The target was a DUF4142 domain-containing protein from Comamonadaceae.

Target sequence: MQKTFIALALFTATGLAFAAVDKADQKFMEKAAGGNMAEVEVGKMVEGKAQDASVKAFGSTLVKDHSAANDELKALASSKGVTLPSSLPRDEQKKVDKLNKSKHFEKDFVKDSVKDHKKDIKEFEKASKDAKDPDVKAWATKTLPTLQAHLQTAEGLEKDVKGK

Starting nanobody, numbered sequentially along its chain: QVQLQESGGGSVQAGGSLTLSCAASGYTGLVIVMGWFRQAPGKENEGVAAINYDGSQITYADSVKGRFTISRDNAKDTVYLRMNSLKPEDTAIYYCASRILSVTTGRKYVYWGQGTQVTVSS

Computed backbone of the complex, before any changes:
């Protein structure tokens, strides 16, 4: 049985209300896409290079969660006519390359992960409150608990790695 | 493979209360809006209430304002409709609906539950 929308605006497209995404929301989406791609690349590198089983498992978690988040973000951007980076931005690539050459790979990865997730959490908290596009706001709100769980894991690993 | 499972329907006396629940599962995308629609005997389907993901946007039909409250628990992917001060004219099949942005197509689709009966006797 097909049910149609009758007189409930949130379920129907309100044409002009879904026009262009403002610059701040677009910039948030672009930065988030670059960050997701960087986390996936780092996570894959950690899967291949890490010796510690818990560090390796965290790398796999980053691949899984940031790939899923980026798939959602790509769909959101497509629905809003926003173009996202299709390859890793240069500044993110430099961070990945630096980590790959680290003489203290696991220690530097975990330290970088704590720092980067703290920064991302602040940015996603701001977007979850201040984004003007309601779908962008909703996505930031949805993603935030995942980033918080990652930070908690990275902080735990940082204590372990420091003792080595 | 999106599934919406309603629960909490039943019979009450006029002036009573019920809470409906709707749990969403099986989606590969972003839930944009969830809400409730109802169809009374011999009448057209009408919107009752809707809420977006973070609860910042809520809409009610005029006929239920002040009596019904929509809320959601995102950890459970569940939306609720708390119905107070129920009247015989609230008797209907209540349907959960969800508007979802597909990660596969980048398009928004609406999915429906099977409905739950609410009966309010005078």
């Amino acid at each position: 049985m097909q049910k149609t929308f009758i007189a409930l605006a949130l379920f129907t497209a309100t044409g002009l209300a879904f026009a262009a995404v403002d610059k701040a929301d677009q910039k948030f989406m672009e930065k988030a896409a670059g960050g997701n791609m960087a986390e996936v690349e780092v996570g894959k590198m950690v899967e291949g290079k890490a010796q510690d089983a818990s560090v390796k498992a965290f790398g796999s978690t980053l691949v899984k969660d940031h790939s899923a988040a980026n798939d959602e973000l790509k769909a959101l951007a497509s629905s809003k006519g926003v173009t996202l980076p299709s390859s890793l931005p240069r500044d993110e690539q430099k961070k990945v390359d630096k980590l790959n050459k680290s003489k203290h790979f696991e220690k530097d990865f975990v330290k970088d992960s704590v720092k980067d997730h703290k920064k991302d959490i602040k940015e996603f908290e701001k977007a979850s409150k201040d984004a003007k596009d309601p779908d962008v706001k909703a996505w930031a709100t949805k993603t935030l608990p995942t980033l918080q769980a990652h930070l908690q894991t990275a902080e735990g690993l940082e204590k372990d790695v420091k003792g080595k | 493979q999106v599934q919406l499972q309603e629960s909490g329907g039943g019979s009450v006396q006029a002036g009573g209360s019920l809470t409906l629940s709707c749990a969403a599962s099986g989606y590969t995308g972003l839930v944009i809006v969830m809400g409730w629609f109802r169809q009374a005997p011999g009448k057209e389907n009408e919107g009752v209430a809707a809420i977006n993901y973070d609860g910042s946007q809520i809409t009610y039909a005029d006929s239920v304002k002040g009596r019904f409250t929509i809320s959601r628990d995102n950890a459970k992917d569940t939306v609720y409709l708390r119905m107070n001060s129920l009247k015989p004219e609230d008797t209907a099949i209540y349907y959960c609906a969800s508007r979802i942005l597909s990660v596969t197509t980048g398009r928004k689709y609406v999915y429906w539950g099977q409905g739950t009966q609410v009966t309010v006797s005078s």

All structures and outcomes described here were computed predictions, not laboratory measurements.

The first candidate gave the binder isoleucine in place of both Leu30 and Val110, phenylalanine in place of Tyr53 and histidine in place of Leu101. Binding was expected to decrease relative to the starting design, which remained the parent, the best design so far. Originally, Leu30 met target Trp139, Tyr53 met target Ala138, Thr141 and Lys142, Leu101 met target Ala75 and Leu76, and Val110 met target Phe11. The variant could not be placed reliably, and no single swap could be blamed.

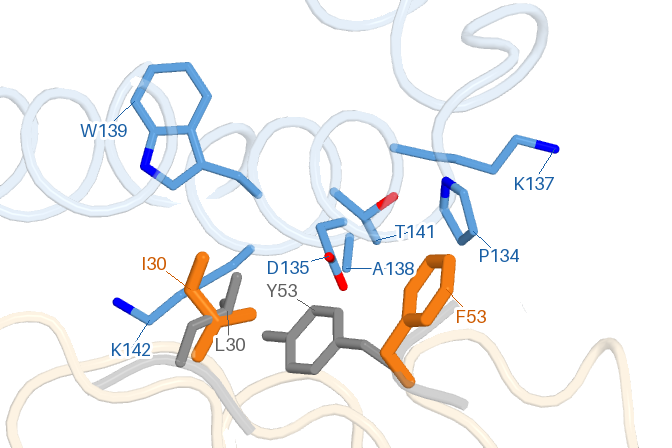
Phenylalanine in place of Tyr53 and isoleucine in place of Leu30 (old side chains gray, new orange), near target Ala138, Trp139, Thr141 and Lys142 (blue). Only one of the repeated predictions is pictured each time, with dashes for its possible hydrogen bonds; the description keeps to bonds found in a majority of the models.

With leucine in place of Ile32, glutamine in place of Gly106 and isoleucine in place of Val110, the binder was predicted to bind far more tightly. Leu32 rested against target Asp135, which isoleucine had only grazed. Gln106, in CDR3, lay against target Ala75 and Ser78 and hydrogen-bonded to the serine, plausibly spanning a gap that glycine left open. Ile110 kept the contact with target Phe11, while binder Leu30 gained target Glu72 and Lys142. The credit could not be divided, and all three swaps were carried forward.

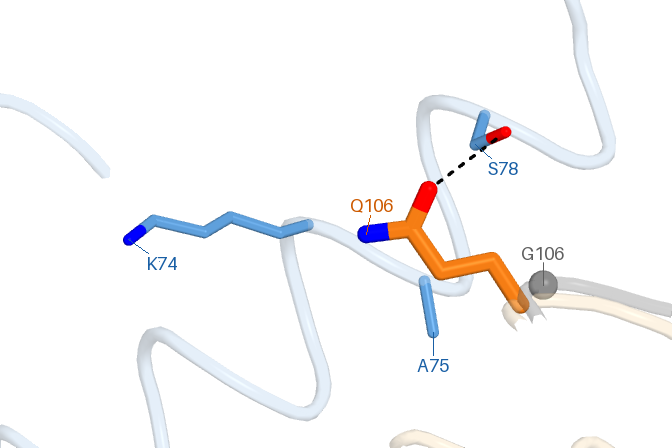
Glutamine in place of Gly106, with target Lys74, Ala75 and Ser78.

Isoleucine in place of Leu30, alone, left the modelled hold far looser than the new parent's. Leucine had touched target Glu72, Trp139 and Lys142, whereas the variant had no dependable binding position. Isoleucine branches nearer the backbone, a shape that may have fitted poorly in this version of the CDR1 loop.

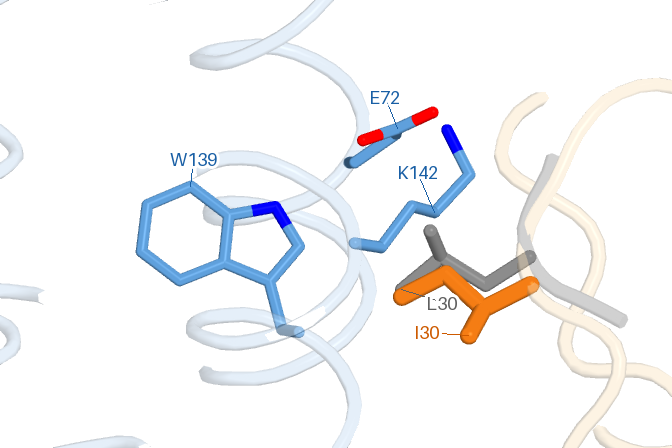
Isoleucine in place of Leu30, with target Glu72, Trp139 and Lys142.

With phenylalanine in place of Leu32, computed affinity appeared lower than the parent's. The ring reached target Leu76 and Trp139 as well as Asp135, but the binder sat differently. Accommodating the extra bulk perhaps cost more than the added contacts repaid.

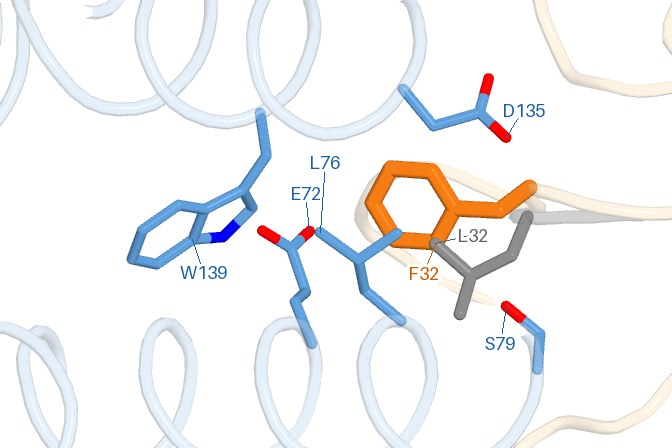
Phenylalanine in place of Leu32, with the old binder laid onto the new pose, near target Leu76, Asp135 and Trp139.

Judged against the parent, the candidate with valine in place of Leu32 had a much looser predicted hold. No trustworthy complex emerged. Valine may have been too short to reproduce leucine's contact with target Asp135, which, together with the phenylalanine result, suggested a narrow size preference.

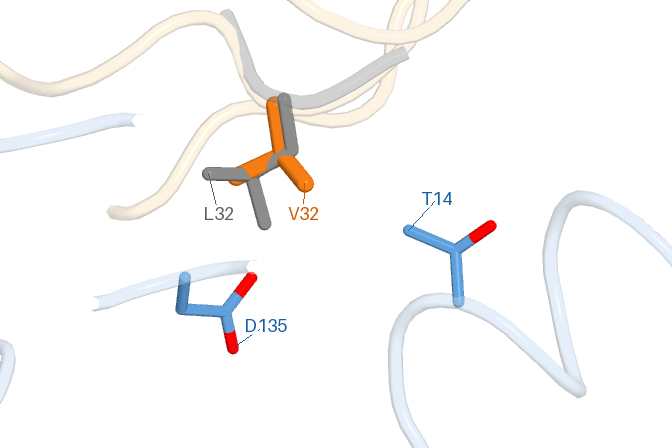
Valine in place of Leu32, with target Thr14 and Asp135.

The next candidate had glycine in place of both Ala50 and Ala97, and isoleucine in place of Tyr53. Predicted binding was severely impaired, and its geometry uncertain. Ala50 had touched target Leu8, Leu10 and Phe11, and Ala97 the same phenylalanine. Losing those methyl groups, or the tyrosine ring lying against a target helix, could have removed useful packing.

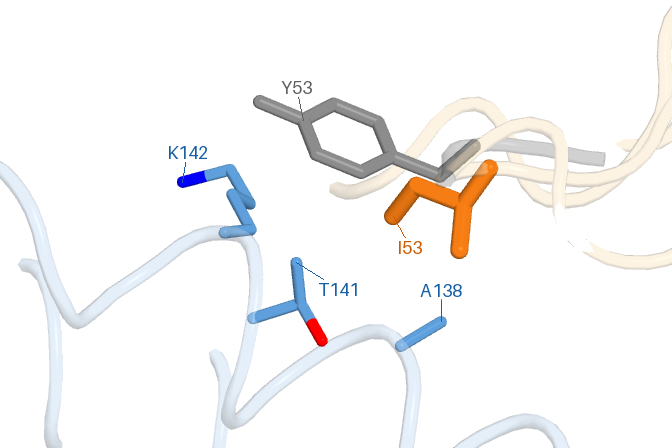
Isoleucine in place of Tyr53, with target Ala138, Thr141 and Lys142.

Once leucine stood in place of Gly29, binding was expected to fall sharply relative to the parent. This CDR1 glycine had only brushed target Glu72, and the variant's placement was too uncertain for contacts to explain the loss. The loop may have needed a backbone shape that glycine adopts easily, or lacked room for a side chain.

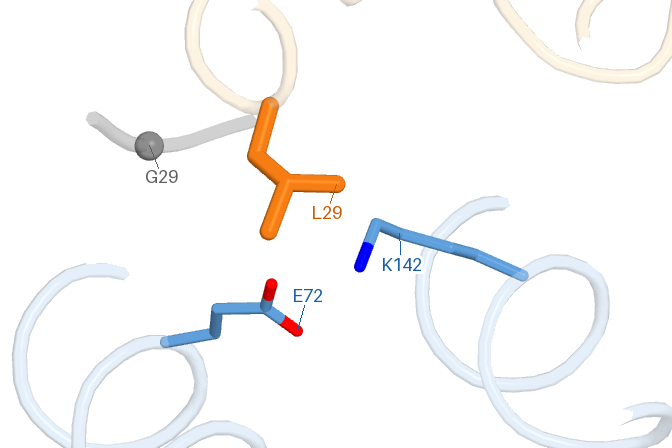
Leucine in place of Gly29, with the variant laid onto the parent's pose, near target Glu72 and Lys142.

As for asparagine in place of Gly29, serine in place of Ala50 and arginine in place of Tyr53, this candidate was predicted to bind far more loosely. Without a reliable structure, the cause stayed open. Asparagine added bulk near target Glu72, serine brought a hydroxyl to a nonpolar patch, and arginine put positive charge where tyrosine had met target Lys142.

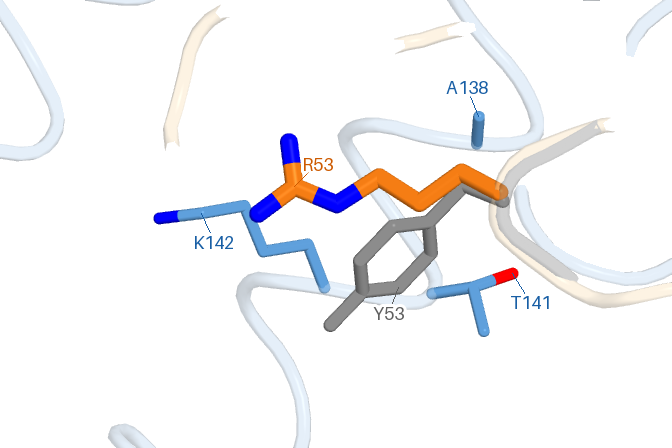
Arginine in place of Tyr53, with the variant laid onto the parent's pose, near target Ala138, Thr141 and Lys142.

Glutamate in place of Tyr109 left the modelled hold tighter, and this candidate became the parent. Neither side chain at this CDR3 position touched the target consistently, so the effect was presumably indirect. Elsewhere, the backbone of binder Gly29 gained a hydrogen bond to target Lys142, and binder Leu30 exchanged target Glu72 for Ala138. Binder Asp54 and Gln57 lost their contacts with target Thr141 and Pro134, respectively. The contacts did not reveal how the swap produced these shifts.

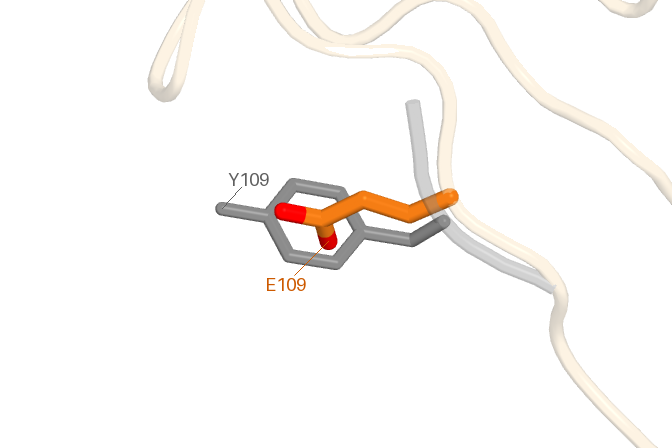
Glutamate in place of Tyr109, with no target residue close enough to be drawn.

Another candidate combined histidine in place of Tyr53, alanine in place of Asp54, glutamate in place of Gln57 and leucine in place of Val103. Its computed affinity appeared far lower, and no bound arrangement could be trusted. In the parent, Asp54 had skimmed target Lys137, Gln57 had met target Leu10, and Val103 had rested on target Asp71 and Glu72. A charge beside the target's leucine or a smaller ring at binder position 53 might have been unfavorable, but neither was tested alone.

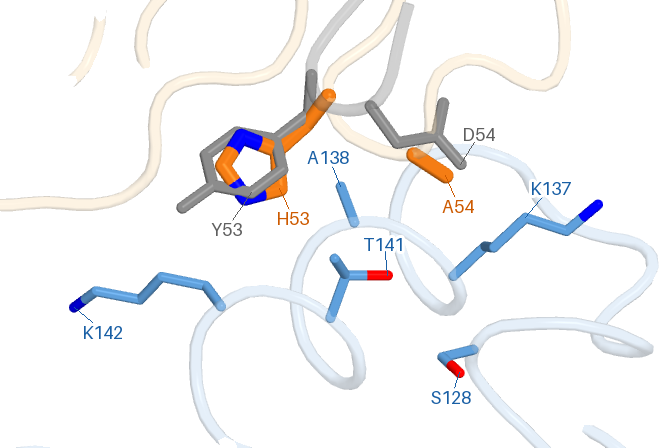
Histidine in place of Tyr53 and alanine in place of Asp54, near target Lys137, Ala138, Thr141 and Lys142.

Judged against the parent, glycine in place of Val33 gave a looser predicted hold. Valine had nestled against target Leu10 and Phe11, whereas glycine scarcely reached the phenylalanine. The hydrogen bond between binder Gly29 and target Lys142 also disappeared. Removing the side chain probably cost hydrophobic packing, and may have unsettled the CDR1 loop in this parent.

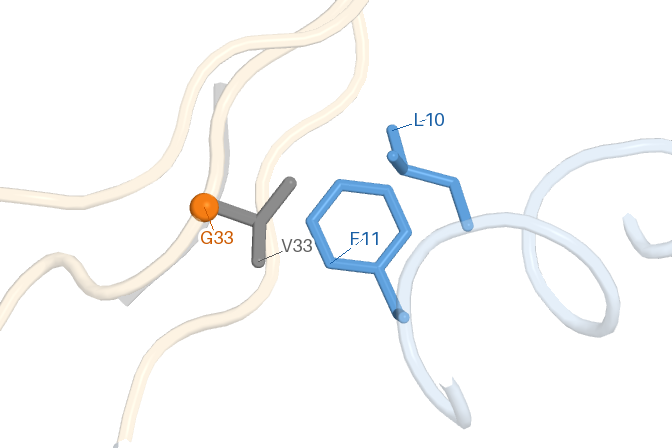
Glycine in place of Val33, with target Leu10 and Phe11.

The following candidate carried leucine in place of Gly29, isoleucine in place of Leu32, arginine in place of Val33 and phenylalanine in place of Gln106. Predicted binding was greatly impaired, with no credible complex to inspect. Leucine at position 29 had already fared badly alone and might have sufficed here. In addition, arginine put a charge where valine had faced target Leu10 and Phe11, and phenylalanine could not supply glutamine's hydrogen bond to target Ser78.

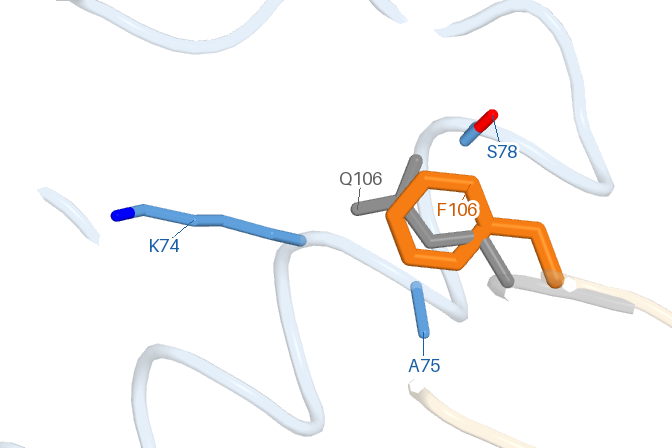
Phenylalanine in place of Gln106, with target Lys74, Ala75 and Ser78.

Once the binder had serine in place of Leu30, tryptophan in place of Gln57, isoleucine in place of Leu101 and aspartate in place of Ile110, binding was expected to decrease steeply. Its position on the target was unresolved. Serine and aspartate replaced hydrophobic side chains that had met the rings of target Trp139 and Phe11, a plausible source of the loss. Added bulk beside target Leu10, or altered branching against target Ala75 and Leu76, could also have contributed.

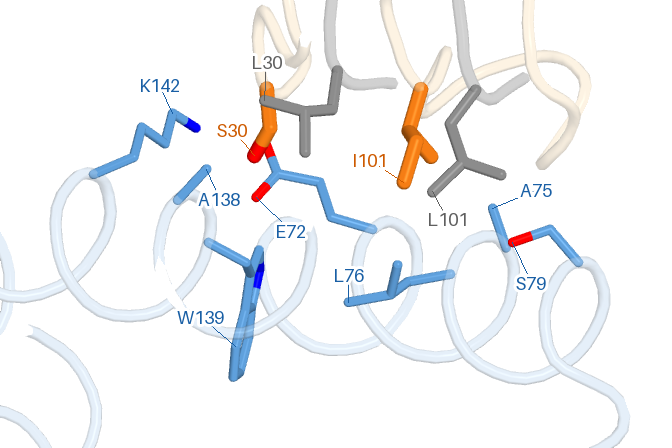
Isoleucine in place of Leu101 and serine in place of Leu30, near target Ala75, Leu76, Ala138, Trp139 and Lys142.

With isoleucine in place of both Leu30 and Val31, arginine in place of Met34 and glycine in place of Asn52, the binder was predicted to bind more tightly, and all four swaps were kept. Ile30 retained target Ala138 and Trp139 while trading Lys142 for Glu72. Ile31, Arg34 and Gly52 made only glancing contact with target Ala138, Phe11 and Leu10, respectively. Binder Asn45, in the framework, gained a backbone-to-backbone hydrogen bond with target Ile6, and binder Asp54 settled against target Lys137 and Thr141. Since isoleucine at position 30 had fared very poorly alone in an earlier parent, its effect apparently depended on the surrounding sequence. No single swap could be credited.

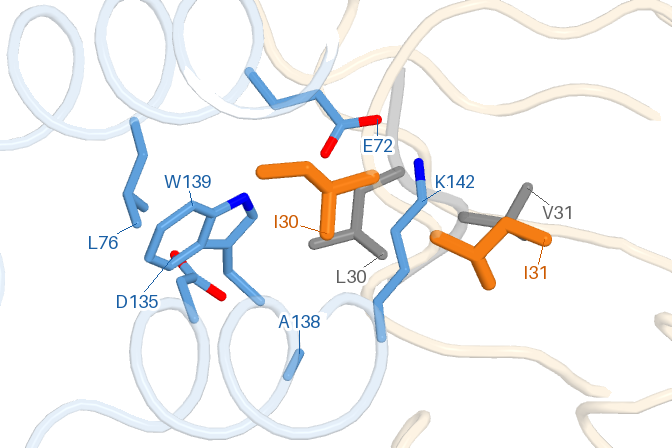
Isoleucine in place of both Leu30 and Val31, near target Glu72, Ala138, Trp139 and Lys142.

Glycine in place of Val33, tried on this new parent, left the modelled hold about as it was, and the swap was not retained. Glycine only grazed target Leu10 and Phe11, and binder Asn45 and Gly47 lost their backbone hydrogen bonds with target Ile6. However, binder Phe37 gained contact with target Leu8, and binder Arg99 hydrogen-bonded to the backbone of target Leu10. These gains may have offset the losses, which would explain why the same swap had cost more before.

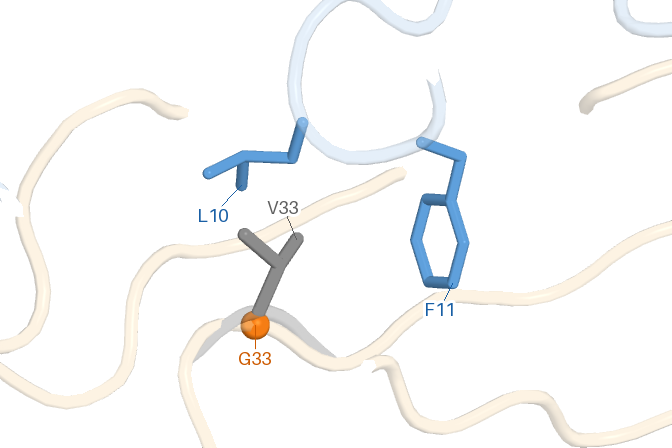
Glycine in place of Val33, beside target Leu10 and Phe11.

With arginine in place of Asp54, computed affinity appeared far lower than the parent's. This CDR2 arginine still touched target Lys137 and Thr141, and added hydrogen bonds to the threonine and to the backbone of target Ser128. Binder Arg99 gained one to the backbone of target Phe11, while binder Ile30 lost target Ala138. The contacts alone did not account for so large a drop, although replacing a negative charge with a positive one beside target Lys137 may have caused repulsion.

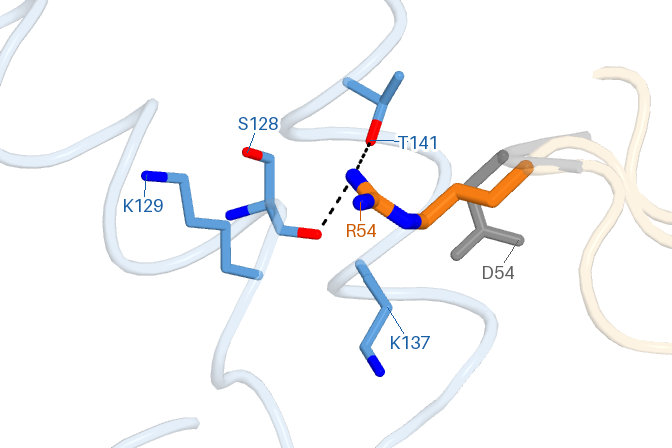
Arginine in place of Asp54, with target Ser128, Lys129, Lys137 and Thr141.

The best design overall therefore differed from the start in carrying Ile30, Ile31, Leu32, Arg34, Gly52, Gln106, Glu109 and Ile110. It was predicted to bind far more tightly than the starting nanobody, through a confidently modelled interface.

Final sequence: QVQLQESGGGSVQAGGSLTLSCAASGYTGIILVRGWFRQAPGKENEGVAAIGYDGSQITYADSVKGRFTISRDNAKDTVYLRMNSLKPEDTAIYYCASRILSVTTQRKEIYWGQGTQVTVSS

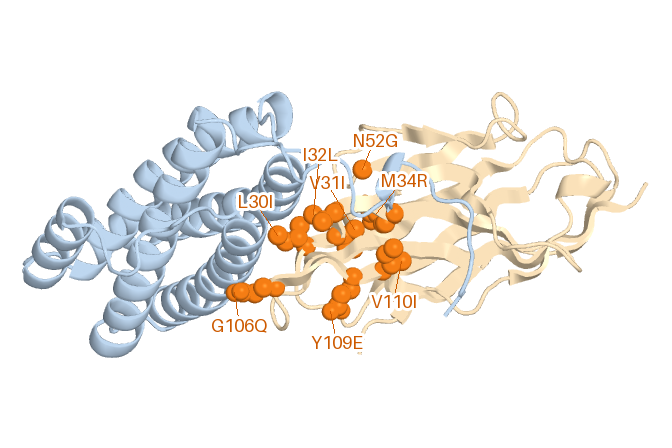
The whole final complex, with the target pale blue, the binder pale orange and side chains that differ from the start as orange spheres.

The predictions favored a binder that covered target Leu10 and Phe11 with nonpolar side chains, supplied by Val33, Phe37, Ala50, Ala97 and Ile110, while its framework backbone paired with target Ile6. Along the target helix containing Ala75, they favored aliphatic residues at binder positions 101 and 103, and a glutamine at 106 able to hydrogen-bond to target Ser78. Against the target stretch from Asp135 to Lys142, the preferred binder offered glycine at 29, leucine or isoleucine at 30 according to context, leucine at 32, tyrosine at 53 and aspartate at 54, with its Lys108 forming a salt bridge to target Asp135. Several of these preferences rested only on contacts or grouped swaps. Single swaps argued most clearly against leucine at 29, valine or phenylalanine at 32 and arginine at 54, and showed no benefit from glycine at 33. More tentatively, the predictions disfavored replacing Tyr53 or bringing polar side chains into the nonpolar cluster around target Phe11.